Engineer: What surface does the binder cover on our target, mitochondrial inner membrane protease subunit 2 from Kazachstania?

Analyst: Mainly the greasy helical stretch at its N-terminus, which begins with a few basic residues, plus neighbouring strands and a loop. All structures and binding outcomes here are computed, not measured.

Engineer: The target sequence is: MKRYTKLVLLTISWLPVAMTTAELVNISKINGKSMRPTLNPSDKDTDWVILKLFRPAKNLQRNDIILFKSPFDPKILFCKRVKGLDKDLIRLEHENIRVPRGHIWVEGDNVHSVDSRTFGPISKGLILGKVKCIVWPPRRWGTDLNKWAGRDAMVNEDDKMHFIDSE

The starting binder, with three helices, is: DELEEVERDYKLLRKLAEGYPEKFRKAFIRVLDKIYELQKDYIKAKKKNPSKEIEEKFYKDMDEVVEEYFEELQEIKKELQ

Gain, loss or no change from D9A with Y69L?

Analyst: A large predicted loss. Binder Asp9, in helix 1, forms a salt bridge with target Lys6, while binder Tyr69, in helix 3, hydrogen-bonds to the backbone of target Ile12. Neither replacement side chain can do that. The variant has no reliable placement, and either edit could be responsible.

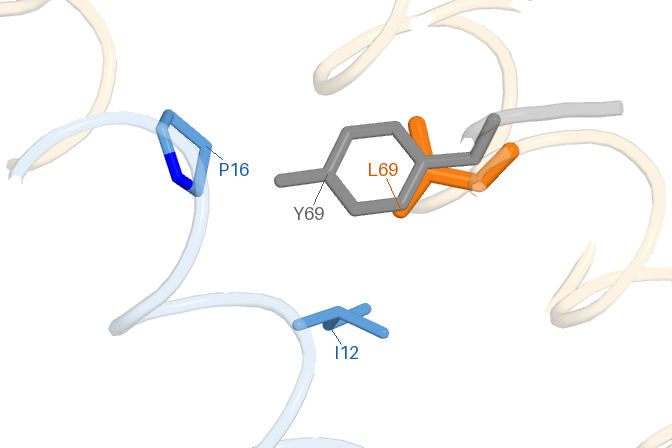
Y69L near target Ile12 and Pro16, with the old side chain gray, the new one orange and target residues blue. In every panel, a dashed line is a polar contact in that particular model; the discussion ignores those that don't recur across predictions.

Engineer: Would the F28M, F58I, D63K variant be predicted to bind less well than the running best?

Analyst: No, about as well in the model, though in a different pose. In helix 2, binder position 28 trades target Ile12 and Ser13 for Val17 and Thr20. In helix 3, binder position 58 trades target Met1 and Tyr4 for Thr5 and Leu9, and binder Lys63 makes no lasting contact. The starting design stays.

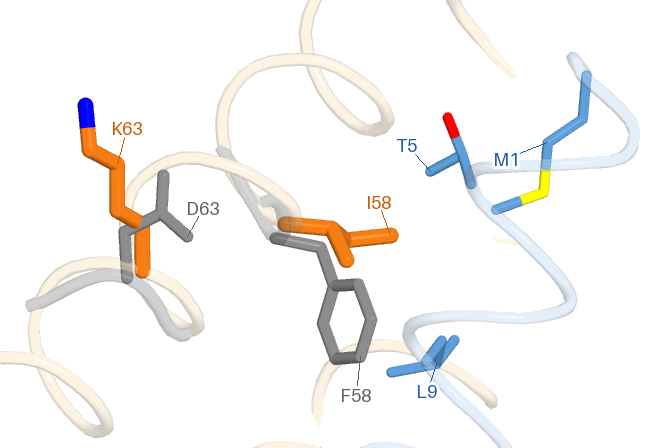
F58I and D63K with target Met1, Thr5 and Leu9, the old binder overlaid on the new pose.

Engineer: Following F58L and E71A, how does binding compare?

Analyst: It is predicted to be comparable, so neither is kept. Binder Leu58 holds target Met1 but loses Tyr4, and binder Ala71 only grazes target Trp48. Both positions seem to tolerate a smaller nonpolar side chain.

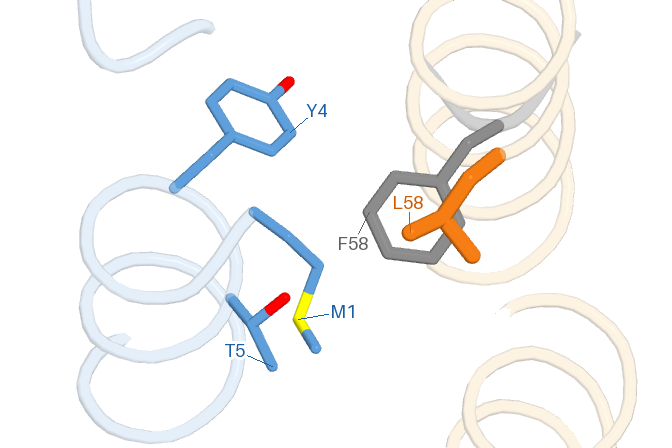
F58L beside target Met1, Tyr4 and Thr5.

Engineer: Is weaker binding predicted for F28W with Q74K?

Analyst: No, better binding is predicted, and this becomes the running best. Binder Trp28 covers target Ile12 and Ser13, as phenylalanine does, with a broader ring. Binder Lys74, in helix 3, lies against target Ile27 and Trp48 but lacks glutamine's backbone hydrogen bond. Binder Val31 and Phe70 also gain contact with target Ile12. Fuller packing may help, but neither edit can be singled out.

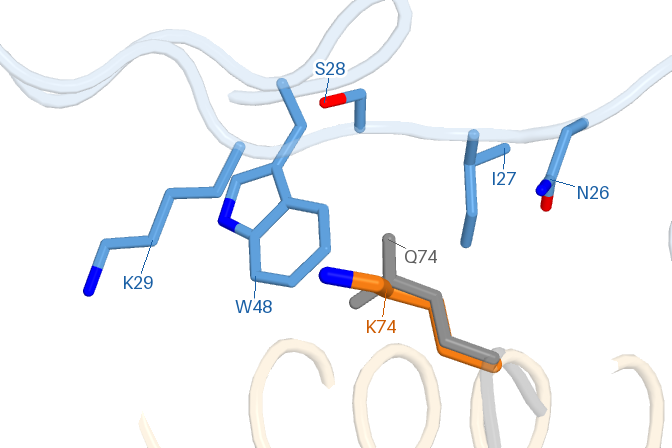
Q74K among target residues including Ile27, Lys29 and Trp48.

Engineer: I'm tempted to drop E5L. Would that mean missing a better binder?

Analyst: No, predicted binding falls sharply. Binder Glu5, in helix 1, forms salt bridges with target Lys2 and Lys6. With leucine, the model finds no dependable pose. This lone edit suggests that the charge pairing helps position the binder.

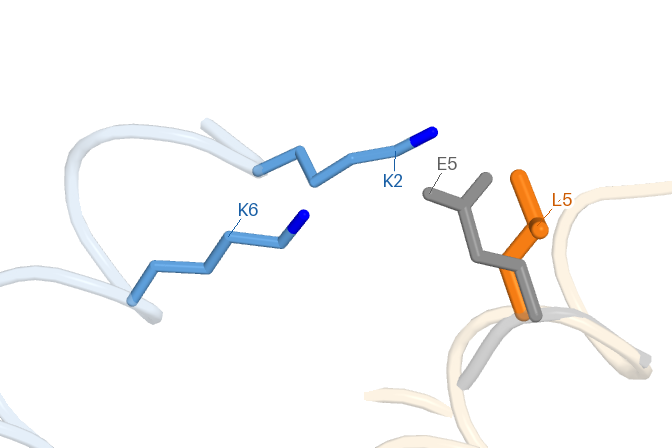
E5L near target Lys2 and Lys6, the variant overlaid on the earlier pose.

Engineer: Gain, loss or no change from D9V, F24E and E67Q?

Analyst: A large predicted loss, with no trustworthy pose. Binder Asp9 pairs with target Lys6, binder Phe24 in helix 2 covers target Pro16, Met19 and Thr20, and binder Glu67 in helix 3 touches target Trp48. Removing a salt bridge or putting charge on a greasy patch could each be costly.

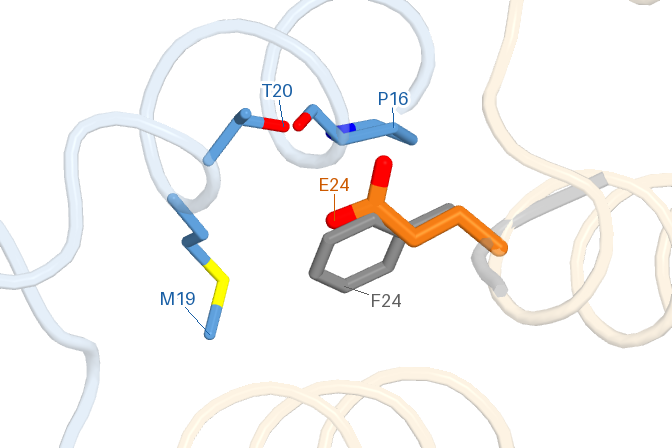
F24E near target Pro16, Met19 and Thr20, the variant overlaid on the earlier pose.

Engineer: Would K74D with K77M be expected to bind less well than the running best?

Analyst: Yes, far less well, by prediction. The short binder Asp74 keeps target Trp48 but loses Ile27. Binder Lys77, late in helix 3, hydrogen-bonds to the backbone of target Met19 and Val25. Methionine preserves its packing but has no amine for those bonds. Either change may matter.

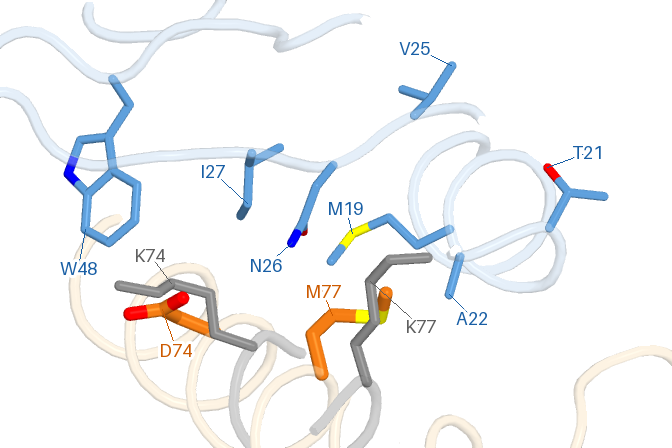
K77M and K74D among target residues including Met19, Val25, Ile27 and Trp48.

Engineer: Following L12E, E55D and E67Q, how does the binder compare?

Analyst: It is predicted to bind better, and all three carry forward. Binder position 12, in helix 1, has no persistent contact before or after. Binder Asp55, in helix 3, still touches target Met1, and binder Gln67 only brushes target Trp48 and its surroundings. These contacts don't explain the gain.

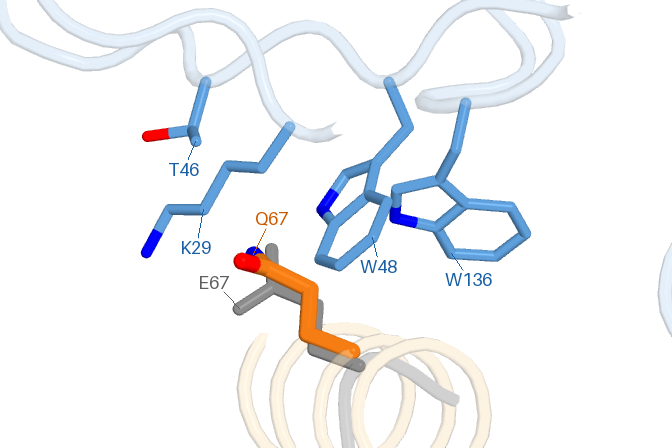
E67Q near target Lys29, Thr46, Trp48 and Trp136.

Engineer: Is weaker binding expected from E2Y, P21S and W28L?

Analyst: No, comparable binding is expected, so the running best stands. Binder Tyr2, in helix 1, picks up target Lys2, while binder Ser21, in a loop, gives up proline's contact with target Thr20. Binder Leu28 still covers target Ile12 and Ser13, so tryptophan may not be essential there.

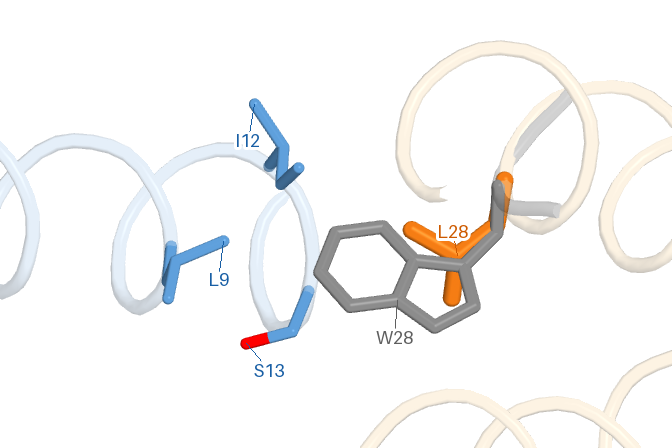
W28L beside target Leu9, Ile12 and Ser13.

Engineer: If I drop the D9T, W28Y, K77F variant, do I miss a better binder?

Analyst: No, predicted binding declines. Binder position 9 has only faint contact before and after, and binder Tyr28 adds a hydrogen bond to target Ser13. Binder Phe77 spreads onto target Glu23 and Leu53 but forfeits lysine's bonds to the backbone of target Met19, Ala22 and Val25. Added packing may not repay those bonds.

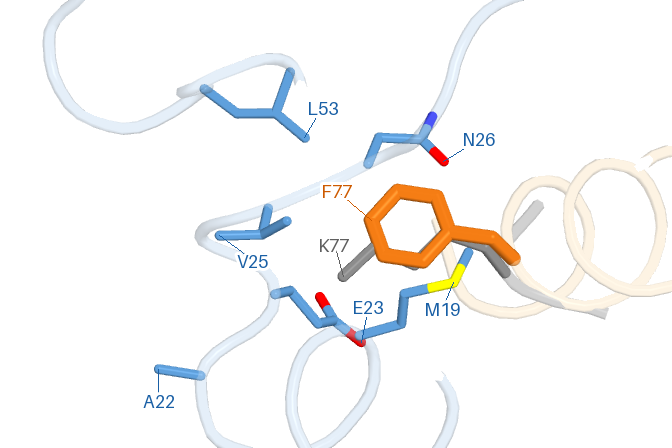
K77F among target residues including Met19, Ala22, Val25 and Leu53.

Engineer: Gain, loss or no change from F24Y?

Analyst: A predicted gain, giving a new running best. Either ring rests on target Pro16, and the hydroxyl shows no hydrogen bond to the target. Elsewhere, binder Glu12 gains a salt bridge with target Lys6 and binder Leu13 reaches target Leu10, while binder Tyr69 leaves target Ile12. The benefit may come from a small resettling of the interface.

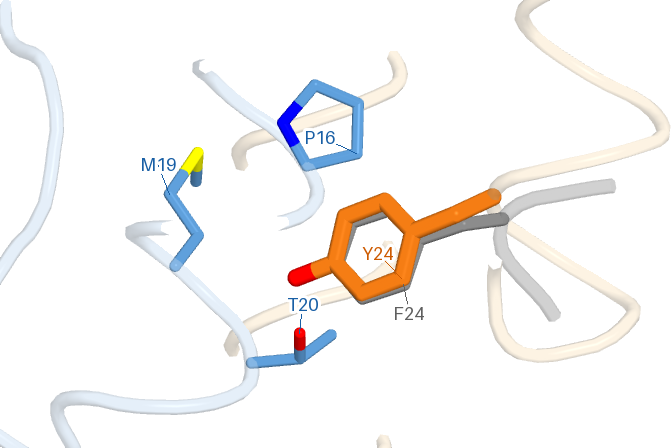
F24Y beside target Pro16, Met19 and Thr20.

Engineer: Would F58N be predicted to bind less well than the running best?

Analyst: Yes, much less well in the model. Binder Asn58 still touches target Met1, but binder Asp55 loses that contact, and binder Glu12 loses its bridge to target Lys6. Since leucine and isoleucine appear in variants that hold level, this site probably prefers a nonpolar side chain.

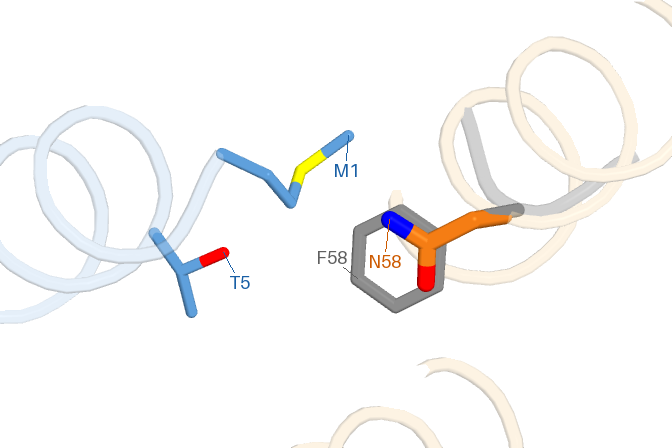
F58N near target Met1 and Thr5.

Engineer: Following E2R and K77E, how does binding compare?

Analyst: It is predicted to be far worse. Binder position 2 goes from grazing target Lys2 to no lasting contact. Binder Glu77 cannot donate lysine's hydrogen bonds to the backbone of target Met19, Ala22, Glu23 and Val25, and carbonyl oxygens would tend to repel it. Arginine near the target's lysines could also contribute.

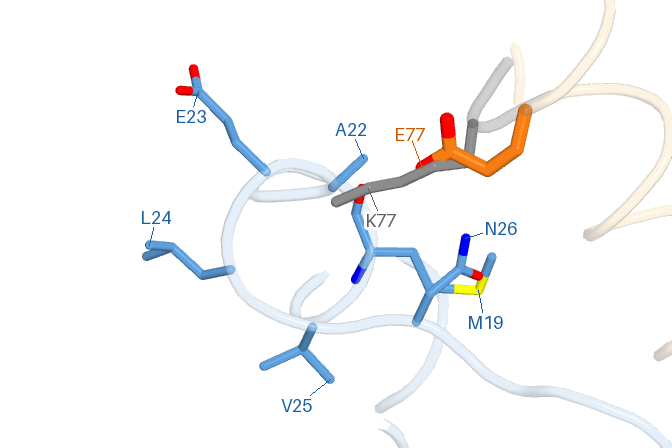
K77E facing target residues including Met19, Ala22, Glu23 and Val25.

Engineer: Is weaker binding predicted for Y42W with V66W?

Analyst: Yes, weaker binding is predicted. Binder Trp42, in helix 2, loses tyrosine's contact with target Met1. Binder Trp66, in helix 3, reaches beyond target Trp136 to Tyr4, Leu9 and Ile12, but binder Glu5 loses its bridge to target Lys2. The extra bulk may disturb the fit.

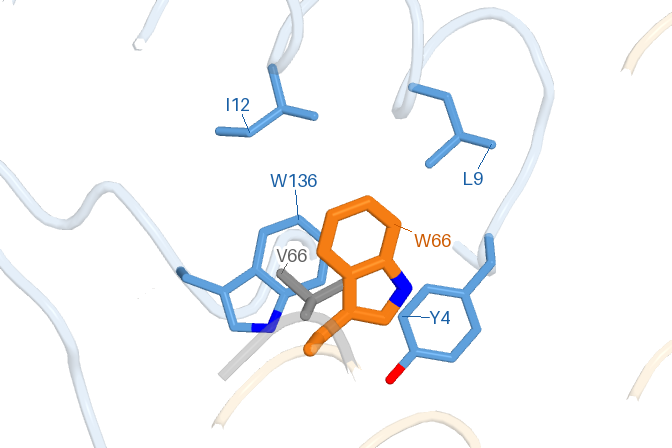
V66W among target Tyr4, Leu9, Ile12 and Trp136.

Engineer: I'm tempted to drop Y24Q with Q39T and F58Y. Would I miss a better binder?

Analyst: No, predicted binding drops steeply. Binder Gln24 keeps target Pro16 and hydrogen-bonds to Thr20. Binder Thr39, in helix 2, retains little of glutamine's contact with target Thr5, and binder Tyr58 leaves target Met1 to bond with Thr5. The new bonds apparently don't offset the losses, which include binder Glu5's bridge to target Lys2.

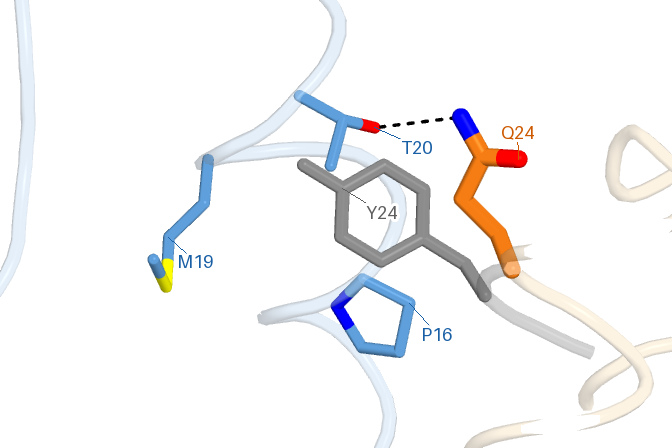
Y24Q beside target Pro16, Met19 and Thr20.

Engineer: Gain, loss or no change from W28V with Q39T?

Analyst: A large predicted loss. Binder Thr39 hydrogen-bonds to target Thr5, but binder Val28 touches target Pro16 instead of Leu9, Ile12 and Ser13. Binder Asp9 and Glu12 also lose their bridges to target Lys6. Valine may be too small, though Q39T could share the blame.

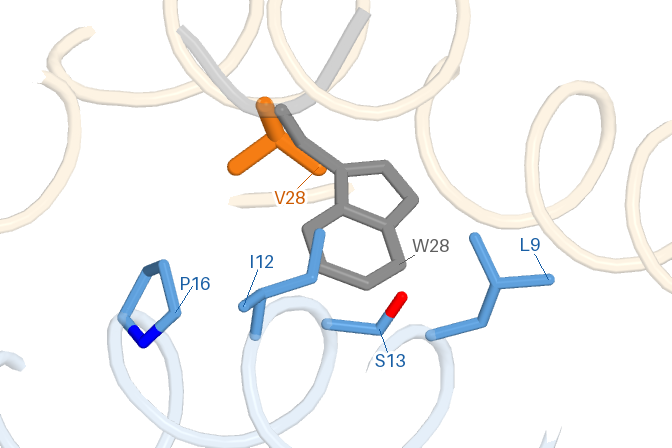
W28V near target Leu9, Ile12, Ser13 and Pro16.

Engineer: Would E2L with D63H be expected to bind less well than the running best?

Analyst: Yes, far less well by prediction, and in another pose. Binder Leu2 lies against target Lys6 and Leu10, whereas glutamate only skims target Lys2. Binder His63 loses aspartate's hydrogen bond to target Trp136. With the whole binder shifted, the cause is unclear.

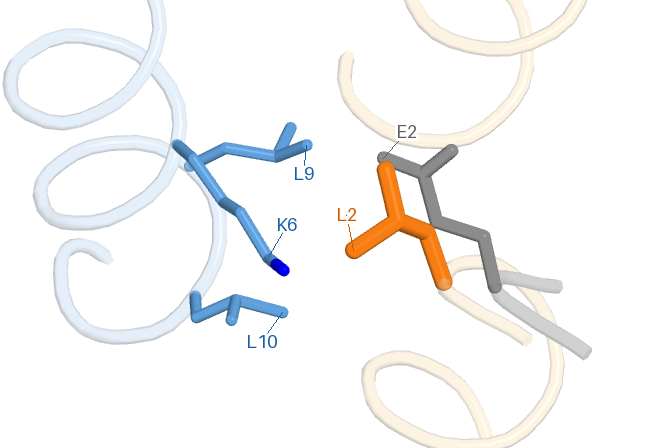
E2L with target Lys6, Leu9 and Leu10, the old binder overlaid on the new pose.

Engineer: Which design is best overall?

Analyst: The one carrying L12E, F24Y, F28W, E55D, E67Q and Q74K. It has a confidently modelled interface and is predicted to bind far better than the start. Its sequence is: DELEEVERDYKELRKLAEGYPEKYRKAWIRVLDKIYELQKDYIKAKKKNPSKEIDEKFYKDMDEVVQEYFEELKEIKKELQ

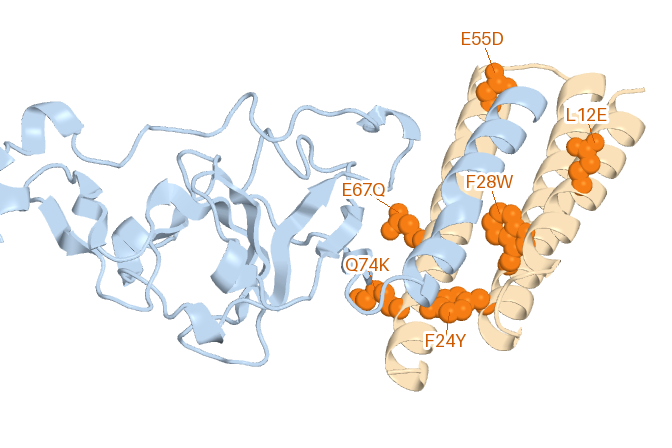
The final complex, target pale blue and binder pale orange, with side chains that differ from the start as orange spheres.

Engineer: So what does this target want from a binder?

Analyst: The predictions favor acidic binder residues facing target Lys2 and Lys6, most clearly Glu5, supported by Asp9 and Glu12. Along the target's greasy helix, they favor tyrosine at binder position 24, a sizeable hydrophobic residue at 28 and a nonpolar one at 58. Binder Phe70, Leu73 and Lys74 cover the patch around target Ile27, although the first two go untested, and binder Lys77 supplies an amine to the target backbone.

They argue against removing the acid at binder position 5 or putting asparagine at 58. Less certainly, because those edits come in groups, they argue against replacing Asp9 or Lys77, shrinking position 28 to valine, or enlarging both 42 and 66.